Substitutions in an antibody Fv against an acyl carrier protein

Our target is the meromycolate extension acyl carrier protein from Escherichia coli.

Target sequence: MSLMKKDILSKLQKTISDAKGIAIDDITYNTSFSQLSLDSLDLVELVVMVKKEYQVSLKPEDLVHFNNIEDVCNCIERASNI

Starting Fv, numbered sequentially along each chain: VH: QVQLVQSGAEVKKPGSSVKVSCKASGGSISILEISWVRQAPGQGLEWMGWILPAIDWINYAQKFQGRVIITADESSNTAYMELNSLKSEDTAVYYCAKQRAEYYLGPSQPAIIYMDIWGQGTMVTVSS VL: DIVLTQTPLSLPVSLGDQASISCRSSQSLLLVNGDNSLHWYLQKPGQSPKLLIYKASNRYSGVPDRFSGSGSGTDFTLKISRVEAEDLGVYFCSQGYRIDSITFGAGTKLELK

Structure prediction before any mutation:
């Protein structure tokens, strides 16, 4: 759902911006995770936010296979429709 | 500022189990990555596994898969390592260590993981 | 499994000597951002290991500047410019390139001649 993906992107933007100091407008669907080194706290905050907002339990093994932000959005949207 | 204090030395019989505790102070165990490493007398270091409690992310070394159980209890701010079916070659000093990690998402799952704060070690002796 | 080979296994020195320890990895530890997942620890007699160098070349807090790390990919070196008595012990290299397989070199014992 395009509307749900936009909401997920907004939440990811805020979480990443708060963690890494990157401007929200610089975080897009195409933003590559290979250039973002996520530490343990970053991962915890991401997983906790997704569980709280979407009732989805992200698996850590899924996170390490994502190439960009859109992959994360698609994963969350897919899991929330089950 | 994080400190890790381990439980005291243990003497065990073959076939039994041991559970070593690692209490954290100066930080919440839930957001710490805690690694377990052992060292047999006169030997090198051998990684056993690690846990990130807040997201139930646990990785075990292949050698210990099925014999080791790593857990954490947030209410006591303590991590645990349990090693089952003890043999004499399990005699070692067991360390917990706080690790730092950087995860690079991509096709090969690369990471940078290193241990910046170590507990004092727990001697476990397995003898008949 | 990534194998780390340290040489030498024993390094006798006199105080004030320069010391050099090699660690060779069975595969590259280099990340896309230029960092290497190769680290150095010192274990003094009767003590826990302590972090010295992380990401090949970064000194951990409180580590004297006589310690330096270098190398990239598969070949790494730890150097001590002037060995002091408190530097004696066993040096381990370690890699954390894979989340499920952290490994250590066999160690290099730095000891007095």
């Amino acid at each position: 759902m395009s509307l749900m993906k936009k909401d997920i992107l907004s939440k990811l933007q805020k979480t990443i911006s708060d963690a890494k100091g990157i401007a929200i407008d610089d975080i897009t669907y195409n933003t590559s995770f290979s250039q973002l080194s996520l530490d343990s706290l970053d991962l915890v905050e991401l997983v906790v936010m997704v569980k709280k907002e979407y009732q989805v339990s992200l698996k850590p093994e899924d996170l390490v296979h994502f190439n960009n932000i859109e992959d994360v959005c698609n994963c969350i949207e897919r899991a929330s429709n089950i | 500022q994080v400190q890790l204090v381990q439980s005291g030395a243990e003497v065990k019989k073959p076939g039994s189990s041991v559970k070593v505790s690692c209490k954290a102070s100066g930080g919440s165990i839930s957001i710490l990555e805690i690694s377990w490493v052992r060292q047999a007398p006169g030997q090198g270091l051998e990684w056993m596994g690690w846990i990130l409690p807040a997201i139930d992310w646990i990785n075990y070394a292949q050698k210990f898969q099925g014999r080791v159980i790593i857990t954490a209890d947030e209410s006591s701010n303590t991590a645990y390592m349990e090693l089952n079916s003890l043999k004499s070659e399990d005699t070692a000093v067991y360390y917990c260590a706080k690790q730092r990690a950087e995860y690079y998402l991509g096709p090969s799952q690369p990471a940078i993981i290193y241990m910046d704060i170590w507990g004092q070690g727990t001697m476990v002796t397995v003898s008949s | 499994d990534i194998v780390l080979t340290q040489t030498p296994l024993s390094l006798p020195v006199s105080l004030g000597d320069q010391a050099s320890i090699s660690c060779r990895s069975s595969q590259s530890l280099l990340l896309v951002n230029g960092d290497n997942s190769l680290h150095w620890y010192l274990q003094k007699p009767g003590q826990s290991p302590k972090l010295l160098i992380y990401k090949a070349s970064n000194r951990y807090s409180g580590v004297p500047d006589r310690f330096s790390g270098s190398g990239s990919g598969t070949d790494f070196t730890l150097k001590i410019s002037r060995v002091e008595a408190e530097d004696l012990g066993v040096y381990f290299c370690s890699q954390g390139y894979r989340i499920d397989s952290i490994t250590f070199g066999a160690g290099t014992k730095l000891e007095l001649k």

Every structure and outcome here is a computed prediction, with nothing measured in the lab.

Step 1. We begin with VH L105F+Q109P. L105 rests against target F33, L38 and L63, and Q109 against target V64. The complex is predicted to form about as readily as before. F105 keeps the leucine's partners and adds V64, which P109 also touches. This greasy patch seems to accept a ring, but we keep the starting design.

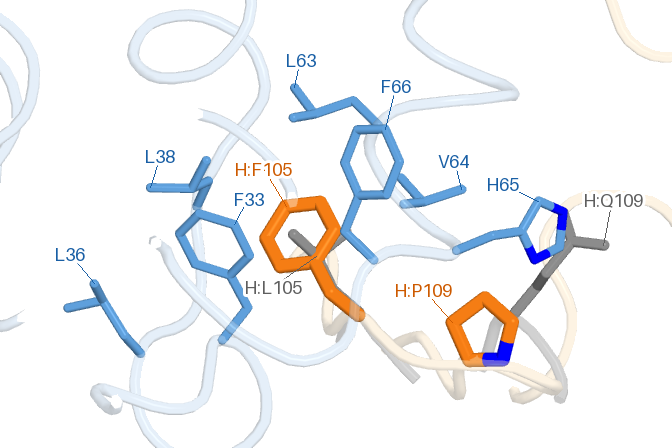
VH L105F+Q109P near target F33, L38, L63 and V64, with old side chains in gray, new ones in orange and target residues in blue. Each close-up shows one of several predicted models, with close polar atoms joined by dashes; some don't hold up in repeat predictions, and the text doesn't count them.

Step 2. Next comes VH E33D+L52M+Y103F. E33 hydrogen-bonds to target S40, L52 touches target V44, and Y103 lies on target L43 while its backbone hydrogen-bonds to that of target L38. The modelled interface is plausibly as stable as before, so nothing is carried forward. D33 and F103 preserve both hydrogen bonds, F103 still meets L43, and M52 moves to S40. Conservative substitutions apparently leave the essentials intact.

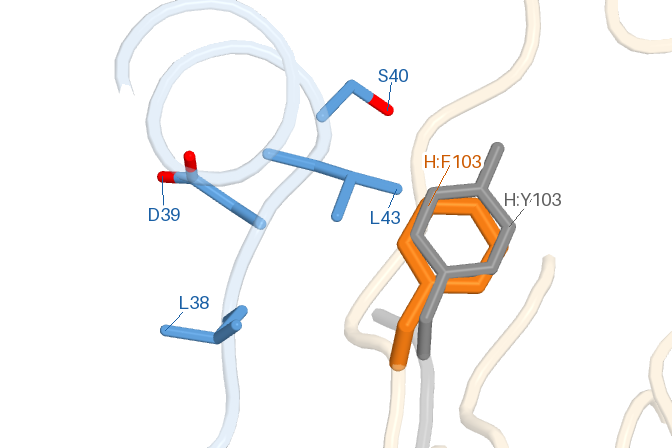
VH Y103F beside target L38, D39, S40 and L43.

Step 3. Now take VH L52S+W57Y+Y103W. L52 sits on target V44, W57 on target L43 and P60, and Y103 on target L38 and L43. Predicted affinity falls far below that of the best design so far. No reliable bound arrangement emerges, so we cannot read new contacts. Shrinking two hydrophobic side chains while enlarging a third may spoil the fit, but we cannot single one out.

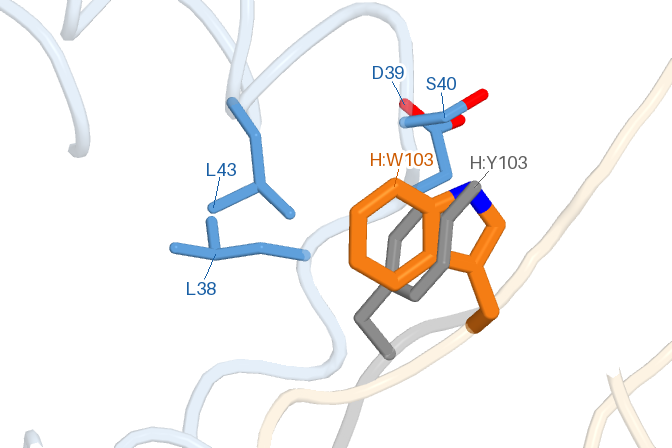
VH Y103W with target L38, D39, S40 and L43.

Step 4. We try VH S28P+L105F. S28 has no lasting contact with the target, while L105 touches target F33, L38 and L63. The computed verdict on binding is an improvement, and this becomes the best design so far. F105 meets F33, L43, L63 and V64, and VH Y103 picks up target D39. The ring may fill the hydrophobic patch better, and P28, still out of contact, may stiffen its loop. Since L105F only tied with a different companion in step 1, neither substitution gets sole credit.

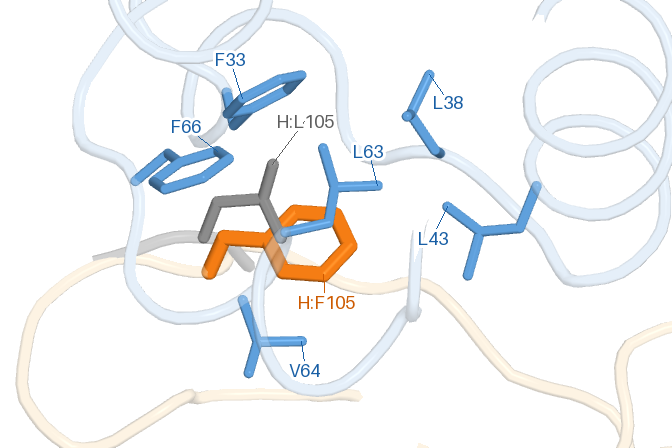
VH L105F among target F33, L38, L43, L63 and V64.

Step 5. Consider VH E102D+Y103L. E102 grazes target S37 and L38, while Y103 has its backbone bond to L38 and leans on target D39 and L43. The complex is expected to form far less readily. D102 remains peripheral, now also brushing D39, and L103 keeps the backbone bond but loses both packing partners. Losing the ring may be costly, as may putting a carboxylate near the acidic D39.

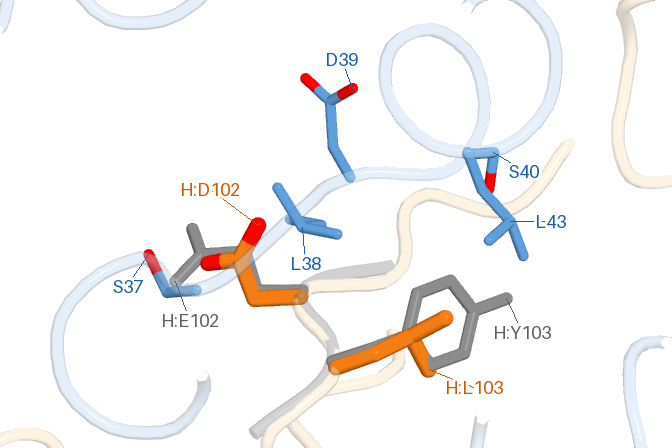
VH E102D+Y103L alongside target S37, L38, D39 and L43.

Step 6. We turn to VH I55V+Y104R. I55 covers target V44, V47 and P60, while Y104 rests on target S37 and shares a backbone hydrogen bond with target S34. The predicted interface is plausibly less stable. The shorter V55 no longer reaches P60. R104 touches both serines and hydrogen-bonds to S37, but the backbone bond to S34 is gone. The new polar contact probably does not repay these losses.

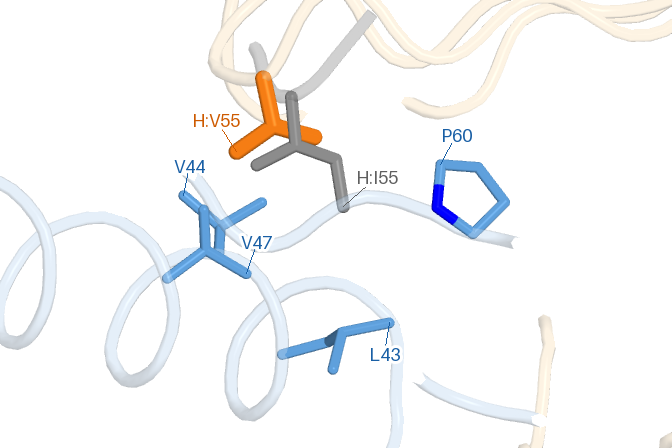
VH I55V facing target L43, V44, V47 and P60.

Step 7. Here the substitutions are VH I55K+Q109D. I55 lies on target V44, V47 and P60, and Q109 on target V64. Expected affinity drops sharply against the best design so far, and the Fv finds no dependable placement. Both substitutions bring a charge to nonpolar surface, where shedding water would likely be expensive.

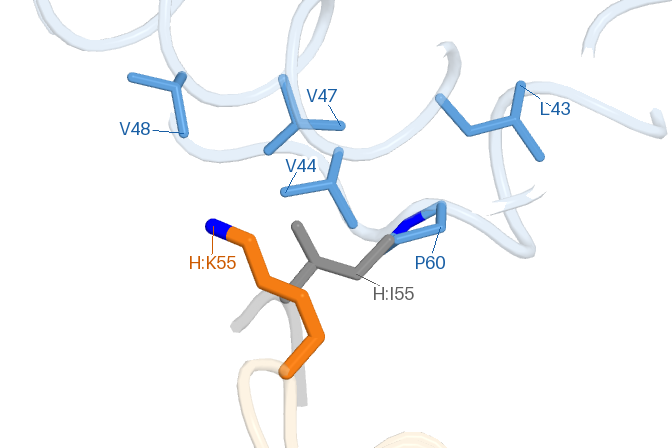
VH I55K with target V44, V47 and P60.

Step 8. We move to VL L31V+I99P, where neither original residue holds a steady contact with the target. Predicted binding improves, and we carry both forward. The new residues stay out of contact too, but VH adjusts. Y104 gains target Q35 and L36, while L52 loses target S40, Y103 loses target D39 and F105 loses target F33. The VL loops may be repositioning the long VH loop, though the contacts alone do not explain the gain.

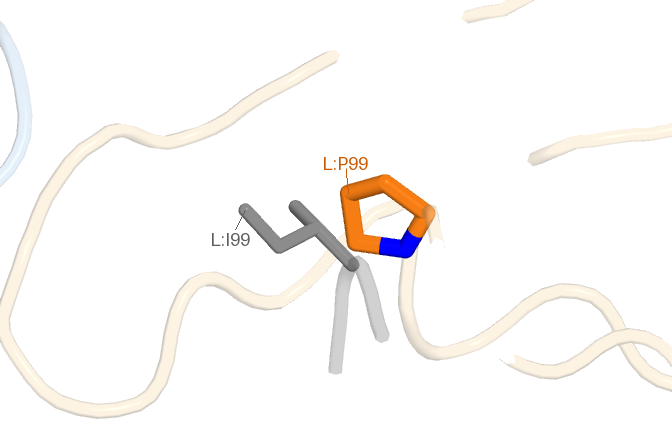
VL I99P, with no target residue close enough to be drawn.

Step 9. Next is VH E33P+Y103F. E33 hydrogen-bonds to target S40, and Y103 makes its backbone bond to target L38. The complex is predicted to form less readily. P33 touches S40 without bonding to it, while F103 keeps the backbone bond and meets target L43. VH Y104 also lets go of target Q35 and L36, and VH F105 of target P60. Because Y103F was part of a tie in step 2, the missing bond to S40 is the likelier culprit.

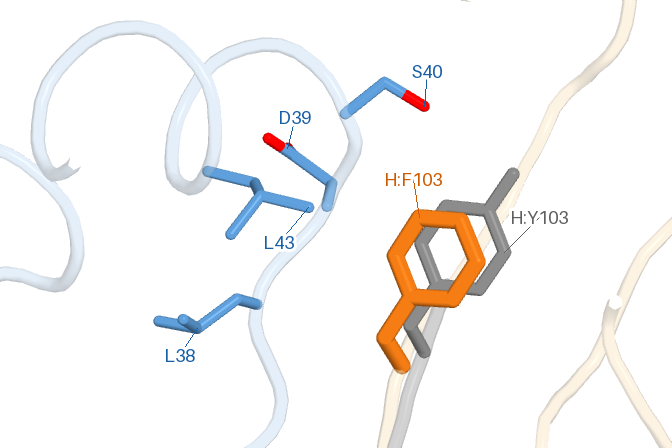
VH Y103F next to target L38, S40 and L43.

Step 10. Now we try VH P53S+E102T+A111S. Of the original residues, only E102 reaches the target, skimming S37, L38 and D39. The modelled interface is plausibly less stable. T102 settles on S37, and neither new serine makes a lasting contact. VH F105 trades target V64 for F33, and VH Y104 loses target Q35. The serines might alter loop shape, but the three effects cannot be separated.

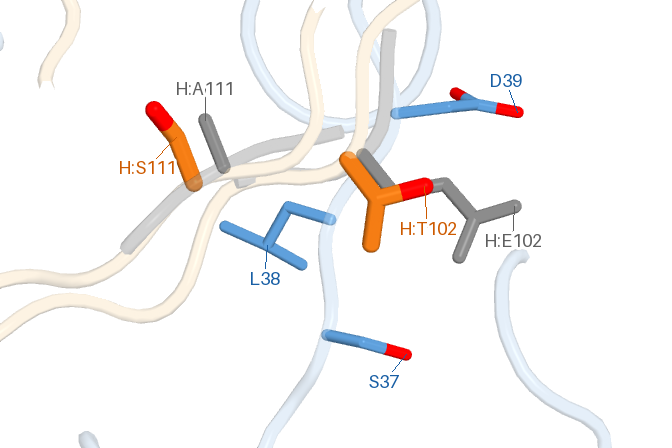
VH E102T+A111S near target S37, L38 and D39.

Step 11. Take VH E102K+F105H. E102 skims target S37, L38 and D39, while F105 nestles among target L38, L43, P60, L63 and V64. Computed affinity is far lower than for the best design so far. K102 reaches S37 and D39 but comes close to target K20, a like charge. H105 hydrogen-bonds to the L63 backbone and touches target F33 and V64, giving up L38, L43 and P60. Repulsion and a polar ring in a greasy patch could both contribute.

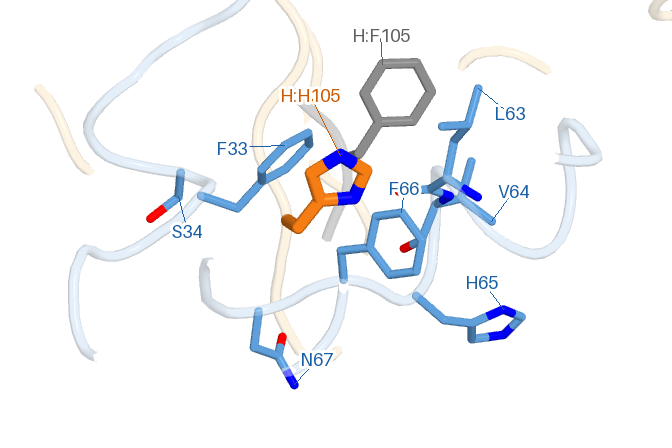
VH F105H beside target F33, L63 and V64.

Step 12. We pair VH Y103D with VL V32W. Y103 holds the backbone bond to target L38, and V32 just brushes target Q35. Predicted binding worsens greatly. The Fv shifts on the target, D103 loses the backbone bond, and both new residues make only glancing contact. VH Y104 comes away from target Q35, L36 and S37. An acid near target D39, or the bulky tryptophan, may dislodge the loop.

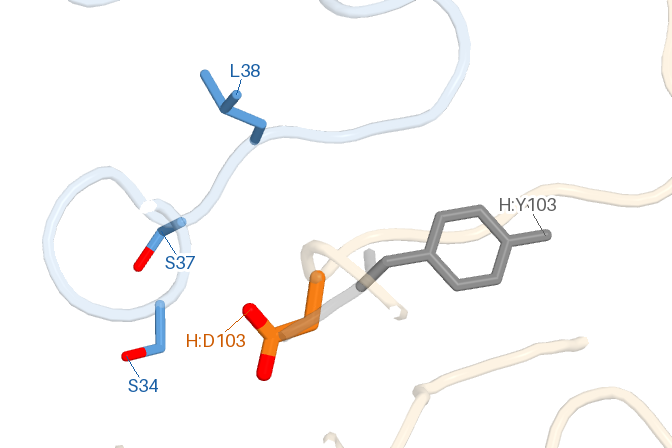
VH Y103D near target S34, S37 and L38, with the old binder laid onto the new pose.

Step 13. Consider VH R100K+E102T+P110S. R100 and P110 have no steady target contact, and E102 grazes target S37, L38 and D39. The complex is expected to form more readily, making this the best design so far. T102 rests on S37, while K100 and S110 stay out of contact. A small neutral residue may suit this spot beside D39. Yet E102T was also in the losing step 10, so its companions seem to matter, in ways the contacts do not reveal.

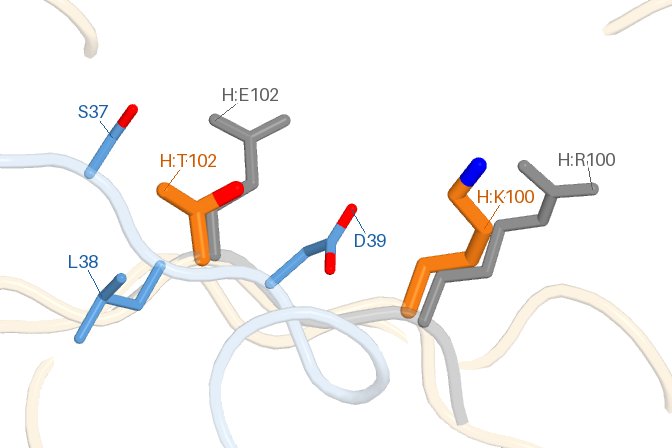
VH R100K+E102T with target S37, L38 and D39.

Step 14. Next we have VH L52R+T102N. L52 lies against target V44, and T102 against target S37. The predicted interface is plausibly much less stable, and no trustworthy bound structure appears. A long, charged arginine probably fits poorly against valine, although the asparagine may share the blame.

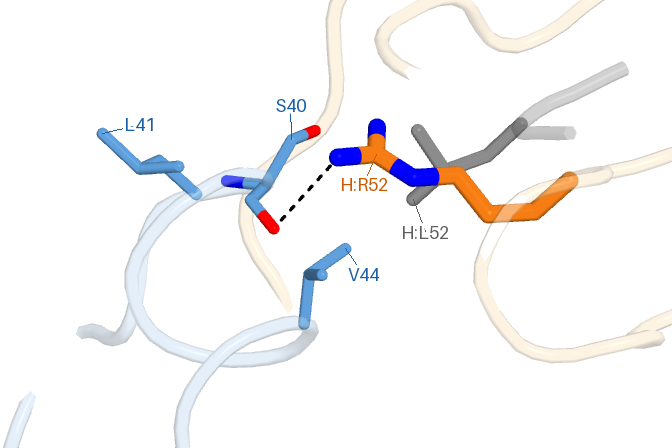
VH L52R facing target S40, L41 and V44.

Step 15. We try VL V32I+D100N. V32 only brushes target Q35, and D100 has no lasting contact. Predicted affinity roughly matches that of the best design so far, which we keep. I32 now sits against Q35, while N100 stays clear. A little extra packing at this polar rim seems to add little.

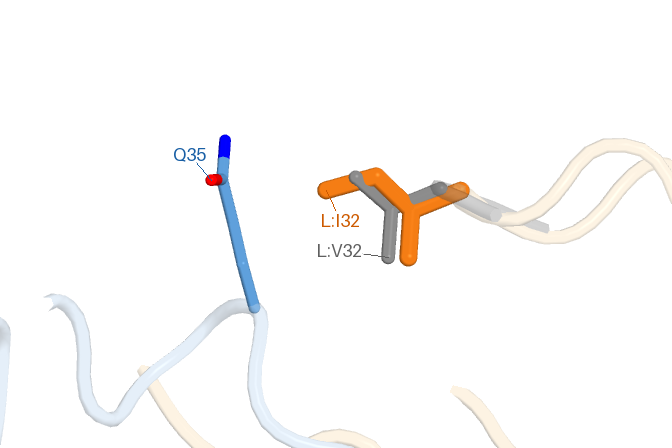
VL V32I beside target Q35.

Step 16. Here we make VH P28S+T102F+Y104F. P28 is out of contact, T102 touches target S37, and Y104 spans target Q35, L36 and S37. The computed verdict is worse binding. S28 remains out of contact, F102 moves onto target D39, and F104 retains only S37, although VH Y103 regains target L43. A nonpolar ring against an acid, the missing tyrosine hydroxyl and the loss of the proline could each play a part.

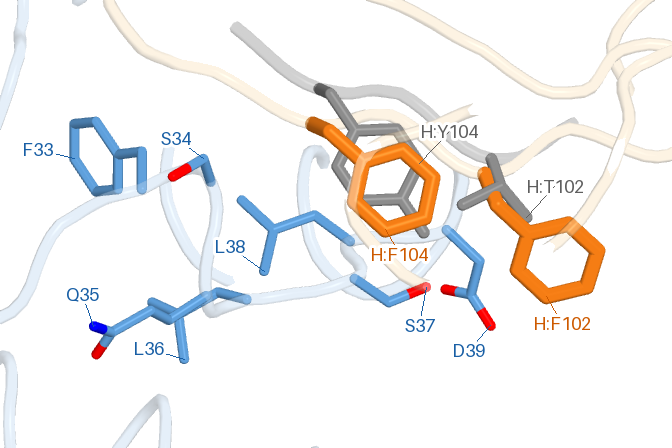
VH T102F+Y104F along target Q35, L36, S37 and D39.

The best design overall comes from step 13 and carries VH S28P+R100K+E102T+L105F+P110S with VL L31V+I99P. It is predicted to bind far better than the starting Fv, with a confidently modelled interface.

Final sequence: VH: QVQLVQSGAEVKKPGSSVKVSCKASGGPISILEISWVRQAPGQGLEWMGWILPAIDWINYAQKFQGRVIITADESSNTAYMELNSLKSEDTAVYYCAKQKATYYFGPSQSAIIYMDIWGQGTMVTVSS VL: DIVLTQTPLSLPVSLGDQASISCRSSQSLLVVNGDNSLHWYLQKPGQSPKLLIYKASNRYSGVPDRFSGSGSGTDFTLKISRVEAEDLGVYFCSQGYRPDSITFGAGTKLELK

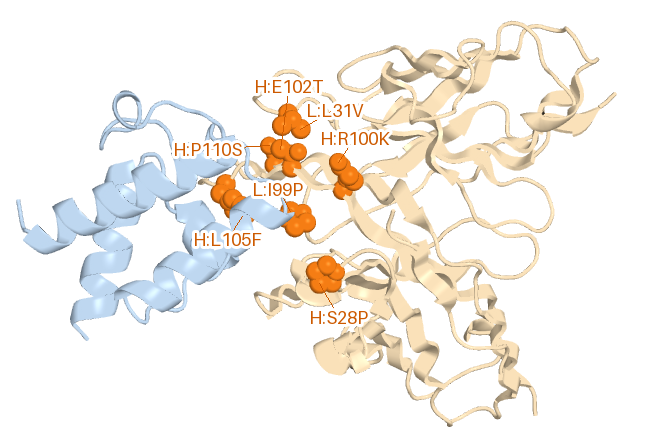
The whole final complex, with the target pale blue, the binder pale orange and side chains that differ from the start as orange spheres.

So what does this target want? The predictions favor hydrophobic coverage of its helical surface, supplied by VH. F105 lies on target L38, L43, P60, L63 and V64, while L52, A54, I55 and W57 together cover target L43, V44, V47 and P60. An uncharged residue at VH 109 suits target V64.

Along the neighboring target loop, they favor an aromatic Y or F at VH 103 with its backbone bonded to target L38, tyrosine at VH 104 across target Q35 to S37, and a small neutral threonine at VH 102. An acid at VH 33 supplies the hydrogen bond to target S40. Loop residues without direct contacts, including those in VL, are worth varying too.

The predictions argue against charged or polar residues on the hydrophobic surface, a positive charge near target K20, and giving up the bonds to target S40 and L38. Since every step combines substitutions, these position-by-position preferences remain inferences.